Side-chain recognition of DBL-1 by a minibinder

One isoleucine of DBL-1, a TGF-β family protein of Caenorhabditis elegans, is recognized in two ways by the 94-residue minibinder examined here: its backbone pairs with a binder strand, while its side chain meets a binder helix. Every structure and every judgment of binding below comes from computational prediction, and none from measurement.

Target sequence: RKNRKKGRKHHNTEAESNLCRRTDFYVDFDDLNWQDWIMAPKGYDAYQCQGSCPNPMPAQLNATNHAIIQSLLHSLRPDEVPPPCCVPTETSPLSILYMDVDKVIVIREYADMRVESCGCR

Starting binder: YEFRTSLEDFIVALSTYIEVAKMGLPREEARRRFVELAAERLRERGVEVPRDDLRFVFNGYYQVVGVDIEVLERMRREFEELLRRWREEERRAQ

The predicted pose of the binder on its target:
């Protein structure tokens, strides 16, 4: 995990391996100052989407037809049409334990807290 | 979805979850056993909780802590200490 302590290598390495993908992203509730109301968990793996949506669009990126067309137009007119974005395509919920104002313990499921898959949209 | 309960009943459910976690059962069997035991223990306290709510509670514990007994026992101790403090606050307020 700690293979990237220092600055990144030059652009050629990033271009070759920088396809849209899910990468690690841990949320520590202490960093948000939410530790006072959240009893559990103390943090969780939220994940994130990073990378490029190139032309030609690789099949594994599960792009929509809209994104494929946008990618093609970007390659033809890069100053006029931006490339598609690498964004979550599937999410999942997270259960959080907290205490309500009346000393009531609550277990609540919050939707869309974790990225399961990424794609070009 | 959410489940709301008193701290006392929450600790009963957590203690039941810890007992079931120690059995080393597959997740679905552990959930079934937890629902049965927790429903019985809460009913003995006069609390009726629907089975779907108990399944939701199990899924919450499992997601948050899994079956790490050391973490679960520490969490139970923290909630038991919180209950003790609340009872002392109630006594002082009277």
């Amino acid at each position: 995990r700690k293979n990237r302590k220092k600055g990144r290598k030059h652009h050629n390495t990033e271009a070759e391996s920088n396809l849209c993908r899910r990468t690690d992203f841990y949320v520590d509730f202490d960093d948000l100052n939410w530790q006072d109301w959240i009893m559990a968990p103390k943090g969780y793996d939220a994940y994130q989407c990073q990378g490029s949506c190139p032309n030609p669009m690789p099949a594994q990126l599960n792009a929509t037809n809209h994104a494929i067309i946008q990618s093609l137009l970007h390659s033809l007119r890069p100053d006029e049409v931006p490339p598609p974005c690498c964004v979550p395509t599937e999410t999942s919920p997270l259960s959080i334990l907290y205490m309500d104002v009346d000393k009531v313990i609550v277990i609540r499921e919050y939707a869309d807290m974790r990225v399961e898959s990424c794609g070009c949209r | 979805y959410e489940f709301r309960t008193s701290l006392e009943d929450f600790i009963v459910a957590l203690s039941t979850y810890i007992e079931v976690a120690k059995m080393g059962l597959p997740r679905e069997e552990a959930r079934r056993r937890f629902v049965e035991l927790a429903a019985e223990r809460l009913r003995e306290r006069g609390v009726e909780v629907p089975r779907d709510d108990l399944r939701f509670v199990f899924n919450g514990y499992y997601q948050v802590v899994g079956v790490d007994i050391e973490v679960l026992e520490r969490m139970r101790r923290e909630f038991e200490e919180l209950l003790r403090r609340w009872r002392e606050e109630e006594r002082r307020a009277q």

That isoleucine is target I107. Binder Y1, F3 and T5 form backbone hydrogen bonds with target E109, I107 and I105, flanked by salt bridges from binder E2 and R4 to target R108 and D100. The binder's helices cover nearby strand residues and reach the target loop around M39. Each mutant is built on and compared with the template, the best design so far. Mutations always belong to the binder.

1. L82R/W86M is a poorer predicted binder, and the starting design remains the template. In the template's fourth helix, L82 grazes target M39, and W86 lies against target M99 and K103. The mutant cannot be placed reliably on the target, so its contacts offer no explanation, and this pair alone cannot show which mutation is responsible.

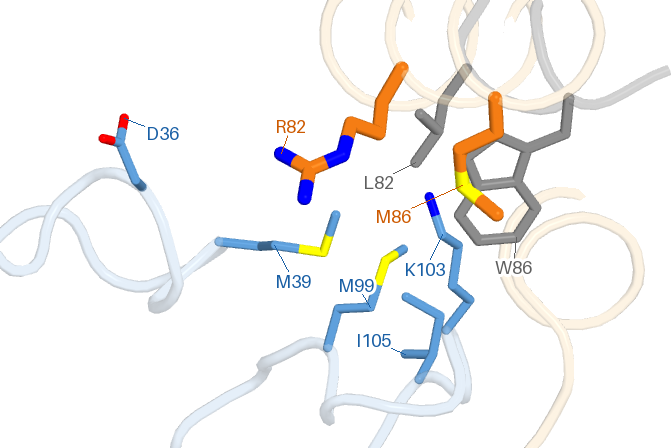
L82R/W86M is shown near target M39, M99 and K103, with old side chains gray, new ones orange and target residues blue. Each close-up shows one of several predicted models, with close polar atoms joined by dashes; the text follows the consensus of the predictions, so the two can differ.

2. W86M alone is predicted to be tolerated, leaving the template unchanged. Methionine keeps the contact with target K103 but gives up M99, and binder E2 loses its salt bridge to target R108. The large indole ring thus appears dispensable. By inference, the previous loss arises from L82R, alone or together with W86M, perhaps because it brings a charge close to a nonpolar surface.

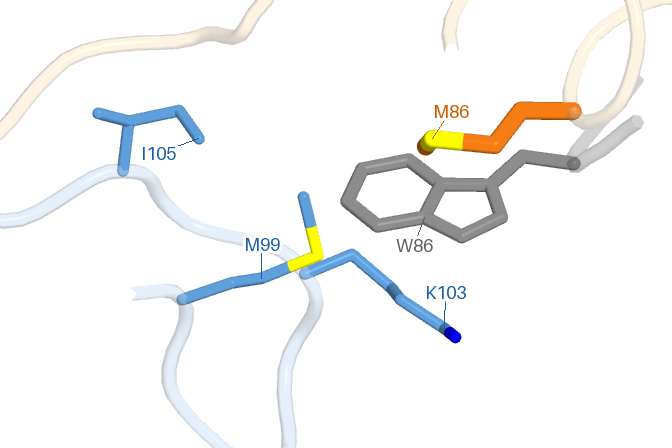
W86M is shown with target M99, K103 and I105.

3. G60A is predicted to be advantageous and enters the template. Both glycine and alanine only brush target S95 and I107, so the contacts do not explain the gain. Position 60 lies in the binder's third helix, and alanine, which favors a helical backbone more than glycine does, may steady that segment while taking up little room.

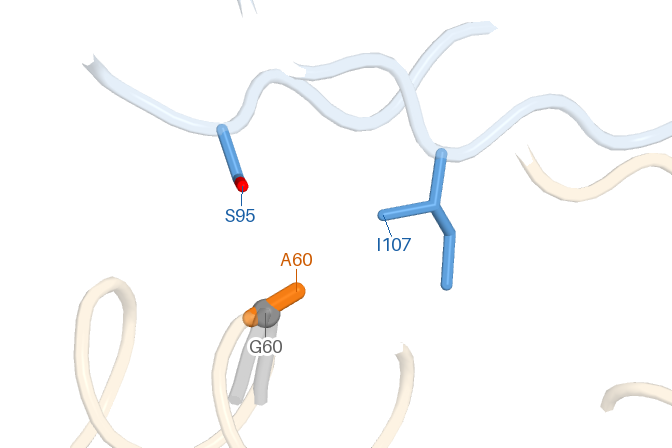
G60A is shown beside target S95 and I107.

4. Y1R/V64I is predicted to bind more tightly, and both mutations are carried forward. At the binder's N terminus, arginine makes the same backbone hydrogen bond to target E109 as tyrosine. In the third helix, isoleucine rests on target A40 and P41, as valine does, while binder F56 loses touch with target R108. The extra carbon of isoleucine may fit the target loop more snugly, but the two mutations cannot be credited separately.

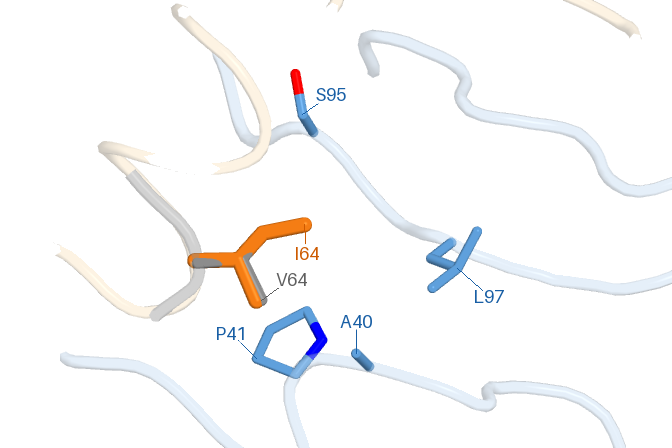
V64I is shown with target A40, P41, S95 and L97.

5. F56W is predicted to be damaging and is set aside. Phenylalanine, in the third helix, spans target I107 and E109, whereas tryptophan retains only I107. The surroundings also shift: binder Y61 replaces V57 against target I107, and binder R4 comes near the like charge of target R108. The larger ring seems to disturb the fit beside the paired strands.

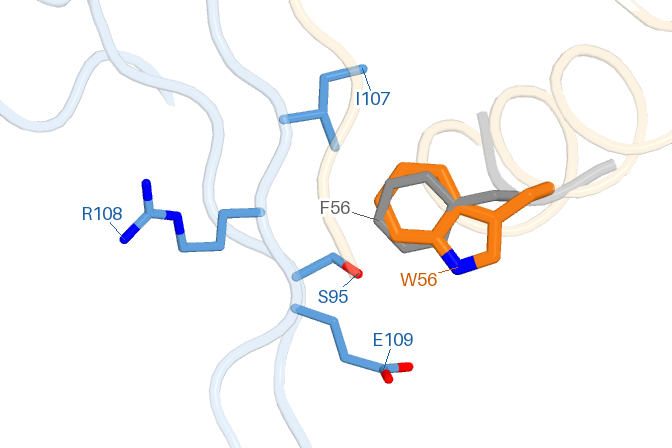
F56W is shown near target I107, R108 and E109.

6. Q63A is predicted to bind more weakly, so the template keeps its glutamine. From the third helix, Q63 hydrogen-bonds to the backbone of target P93 and S95 and leans on L94. Alanine makes no lasting contact. A side-chain amide can both donate and accept hydrogen bonds, which suits exposed backbone, and its removal is the likely cause of the loss.

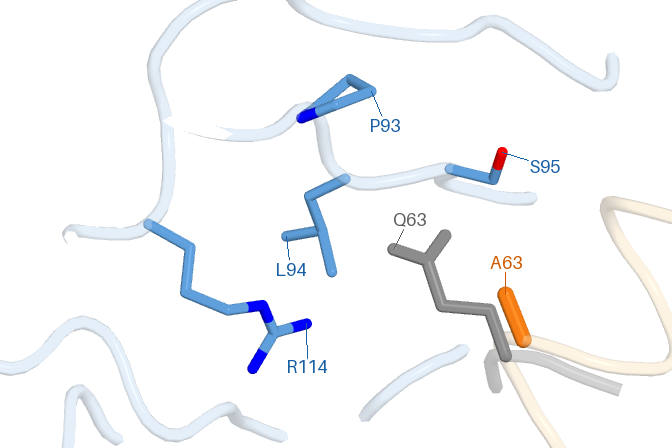
Q63A is shown with target P93, L94, S95 and R114.

7. R1N/R4N is predicted to be harmless but brings no gain and is not retained. Binder position 1 keeps its backbone bond to target E109, an interaction that needs no particular side chain. In the binder strand, N4 still touches target V104 but lacks arginine's contact with V106 and its salt bridge to D100. That ion pair apparently adds little, as is common where water competes for the charges.

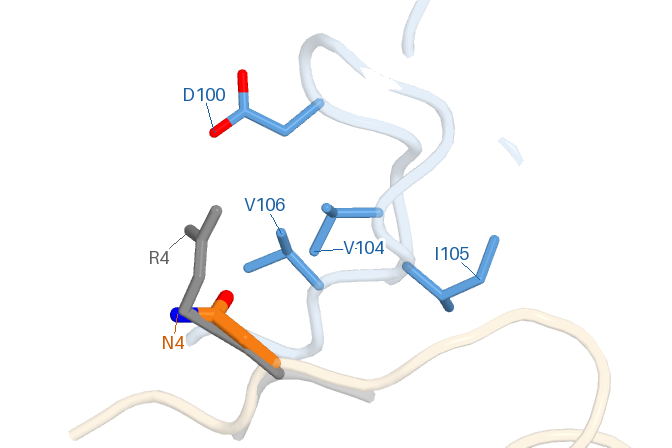
R4N is shown alongside target D100, V104 and V106.

8. Q63A/F79Q is predicted to be harmful, and the template stands. Alanine again forfeits the bonds to target P93 and S95. In the fourth helix, Q79 keeps phenylalanine's contact with target M39 but not L97, and binder E89 loses its salt bridge to target K103. Since Q63A is unfavorable by itself, the result need not imply any cost from F79Q.

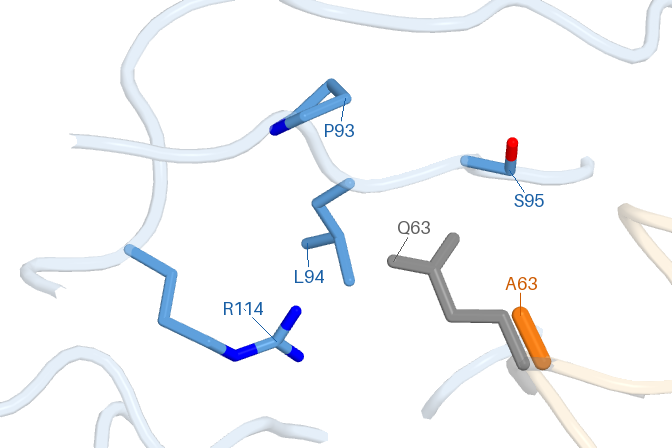
Q63A is shown facing target P93, L94 and S95.

9. E89Y is probably a poorer predicted binder and is left behind. Glutamate, late in the fourth helix, pairs with target K103, whereas tyrosine finds no consistent partner. Binder W86 also parts from target M99. Removing a negative charge beside the lysine could account for a loss, although both the outcome and this explanation are uncertain.

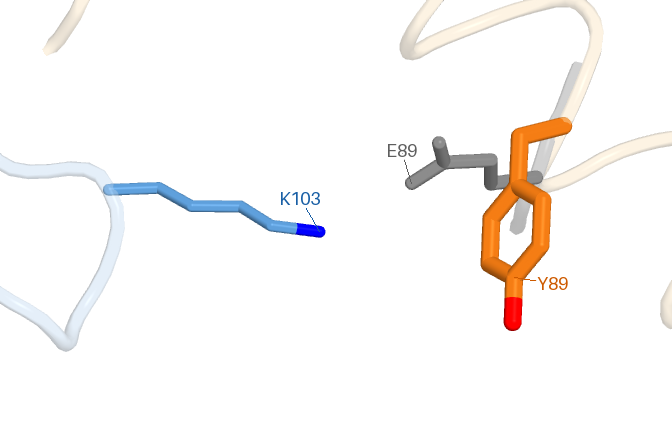
E89Y is shown with target K103.

10. E2L/I64Y is predicted to bind more weakly, and neither mutation is kept. In the binder strand, leucine preserves contact with target V106 and R108 but cannot form the salt bridge. Tyrosine still covers target A40 and P41 and extends to S95 and L97, hydrogen-bonding to the backbone of both, while binder Q63 loses its bond to target P93. Added contacts evidently do not guarantee improvement. The ring may displace its neighbor, or the lost charge may matter, but the pair leaves this unresolved.

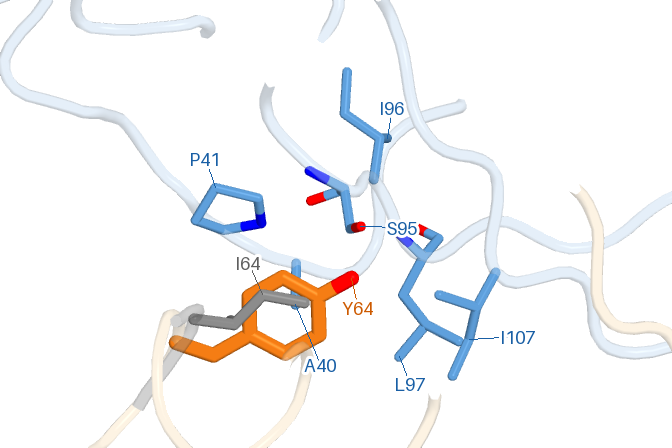
I64Y is shown among target A40, P41, S95 and L97.

11. F79V is predicted to be tolerated, without replacing the template. Phenylalanine contacts target M39 and L97, while the shorter valine scarcely reaches M39, so an aromatic ring seems unnecessary here. Binder W86 and E89 also lose their respective contacts with target M99 and K103. The same two contacts disappear with E89Y, which cautions against treating them as a full explanation of that mutant.

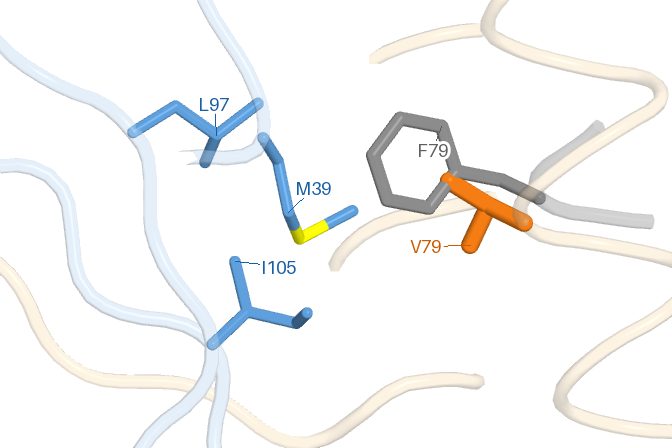
F79V is shown near target M39, L97 and I105.

12. L7M/F10L leaves predicted binding about the same and is not carried forward. Both positions lie in the first helix. Methionine keeps the contact with target I105 and adds M39, while leucine keeps target L97 and I105 and adds I107. Meanwhile, binder Q63 trades its contacts with target P93 and L94 for a hydrogen bond to E109. This hydrophobic patch appears to accept more than one set of nonpolar shapes.

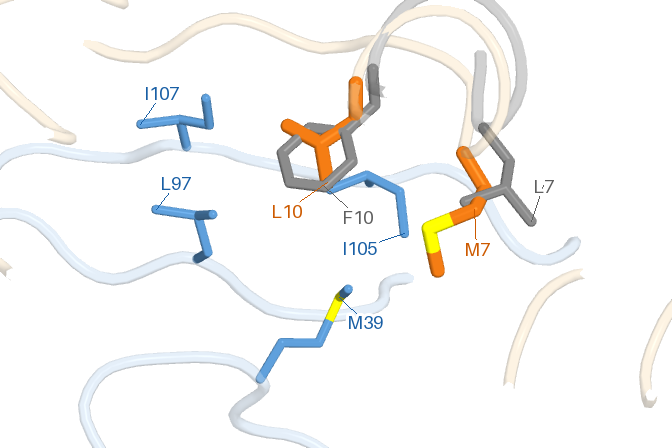
L7M/F10L is shown with target M39, L97, I105 and I107.

13. V65F/F79N is a better predicted binder and becomes the template. In the third helix, V65 has no stable target contact, but phenylalanine reaches target A40. Asparagine at binder position 79 leaves target L97 and only skims M39. Elsewhere, binder T5, F10 and Y61 gain contact with target I105, M39 and I107, respectively, and the salt bridge from binder E89 lapses. Moving aromatic bulk from one helix to another may let the binder settle more closely, though neither mutation is tested alone.

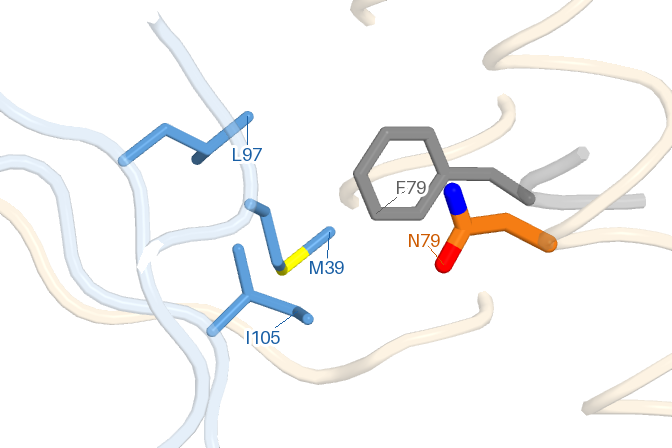
F79N is shown beside target M39, L97 and I105.

14. A60Y/M75K is predicted to be severely damaging and is not adopted. Tyrosine presses on target S95, L97 and I107 where alanine makes little contact, and binder V57 and Y61 both lose their hold on I107. In the fourth helix, M75 rests on target M39, whereas lysine only grazes M39 and A40. Binder F10 also leaves target M39. The ring plausibly wedges the surfaces apart, and the charge may suit the nonpolar loop poorly, but their shares cannot be separated.

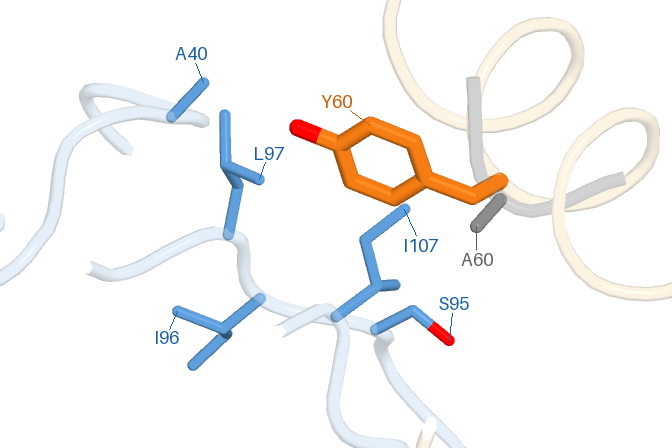
A60Y is shown with target S95, L97 and I107.

The best design overall is mutant 13, which differs from the starting binder by Y1R/G60A/V64I/V65F/F79N and is a far better predicted binder, with a confidently modelled interface.

Final binder: REFRTSLEDFIVALSTYIEVAKMGLPREEARRRFVELAAERLRERGVEVPRDDLRFVFNAYYQIFGVDIEVLERMRRENEELLRRWREEERRAQ

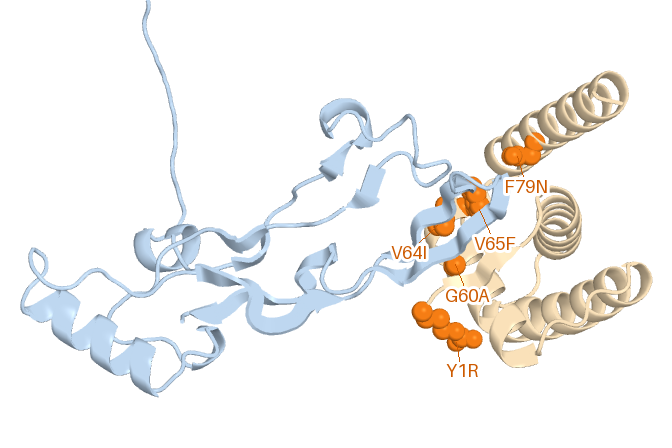
The whole final complex is shown with the target pale blue, the binder pale orange and the side chains that differ from the start as orange spheres.

Against DBL-1, the predictions favor a binder that pairs its backbone with target I105, I107 and E109 and covers the adjoining surface with nonpolar side chains. Binder positions 7 and 10 accept different hydrophobic residues over target L97 and I105, while F56, V57 and Y61 gather around target I107. Glutamine is favored at binder position 63, where it bonds to the backbone of target P93 and S95, and alanine is favored over glycine at position 60. Isoleucine at 64 and phenylalanine at 65 appear to suit the target loop around A40, although each is supported only as part of a double mutant. Binder positions 1, 4, 79 and 86 allow more freedom, and several salt bridges can be lost without a predicted penalty. The predictions argue against tryptophan at binder position 56, alanine at 63 and probably tyrosine at 89. On the less direct evidence of paired mutations, they also discourage tyrosine at 60 or 64, leucine at 2, and positive charge at 75 or 82, next to target M39.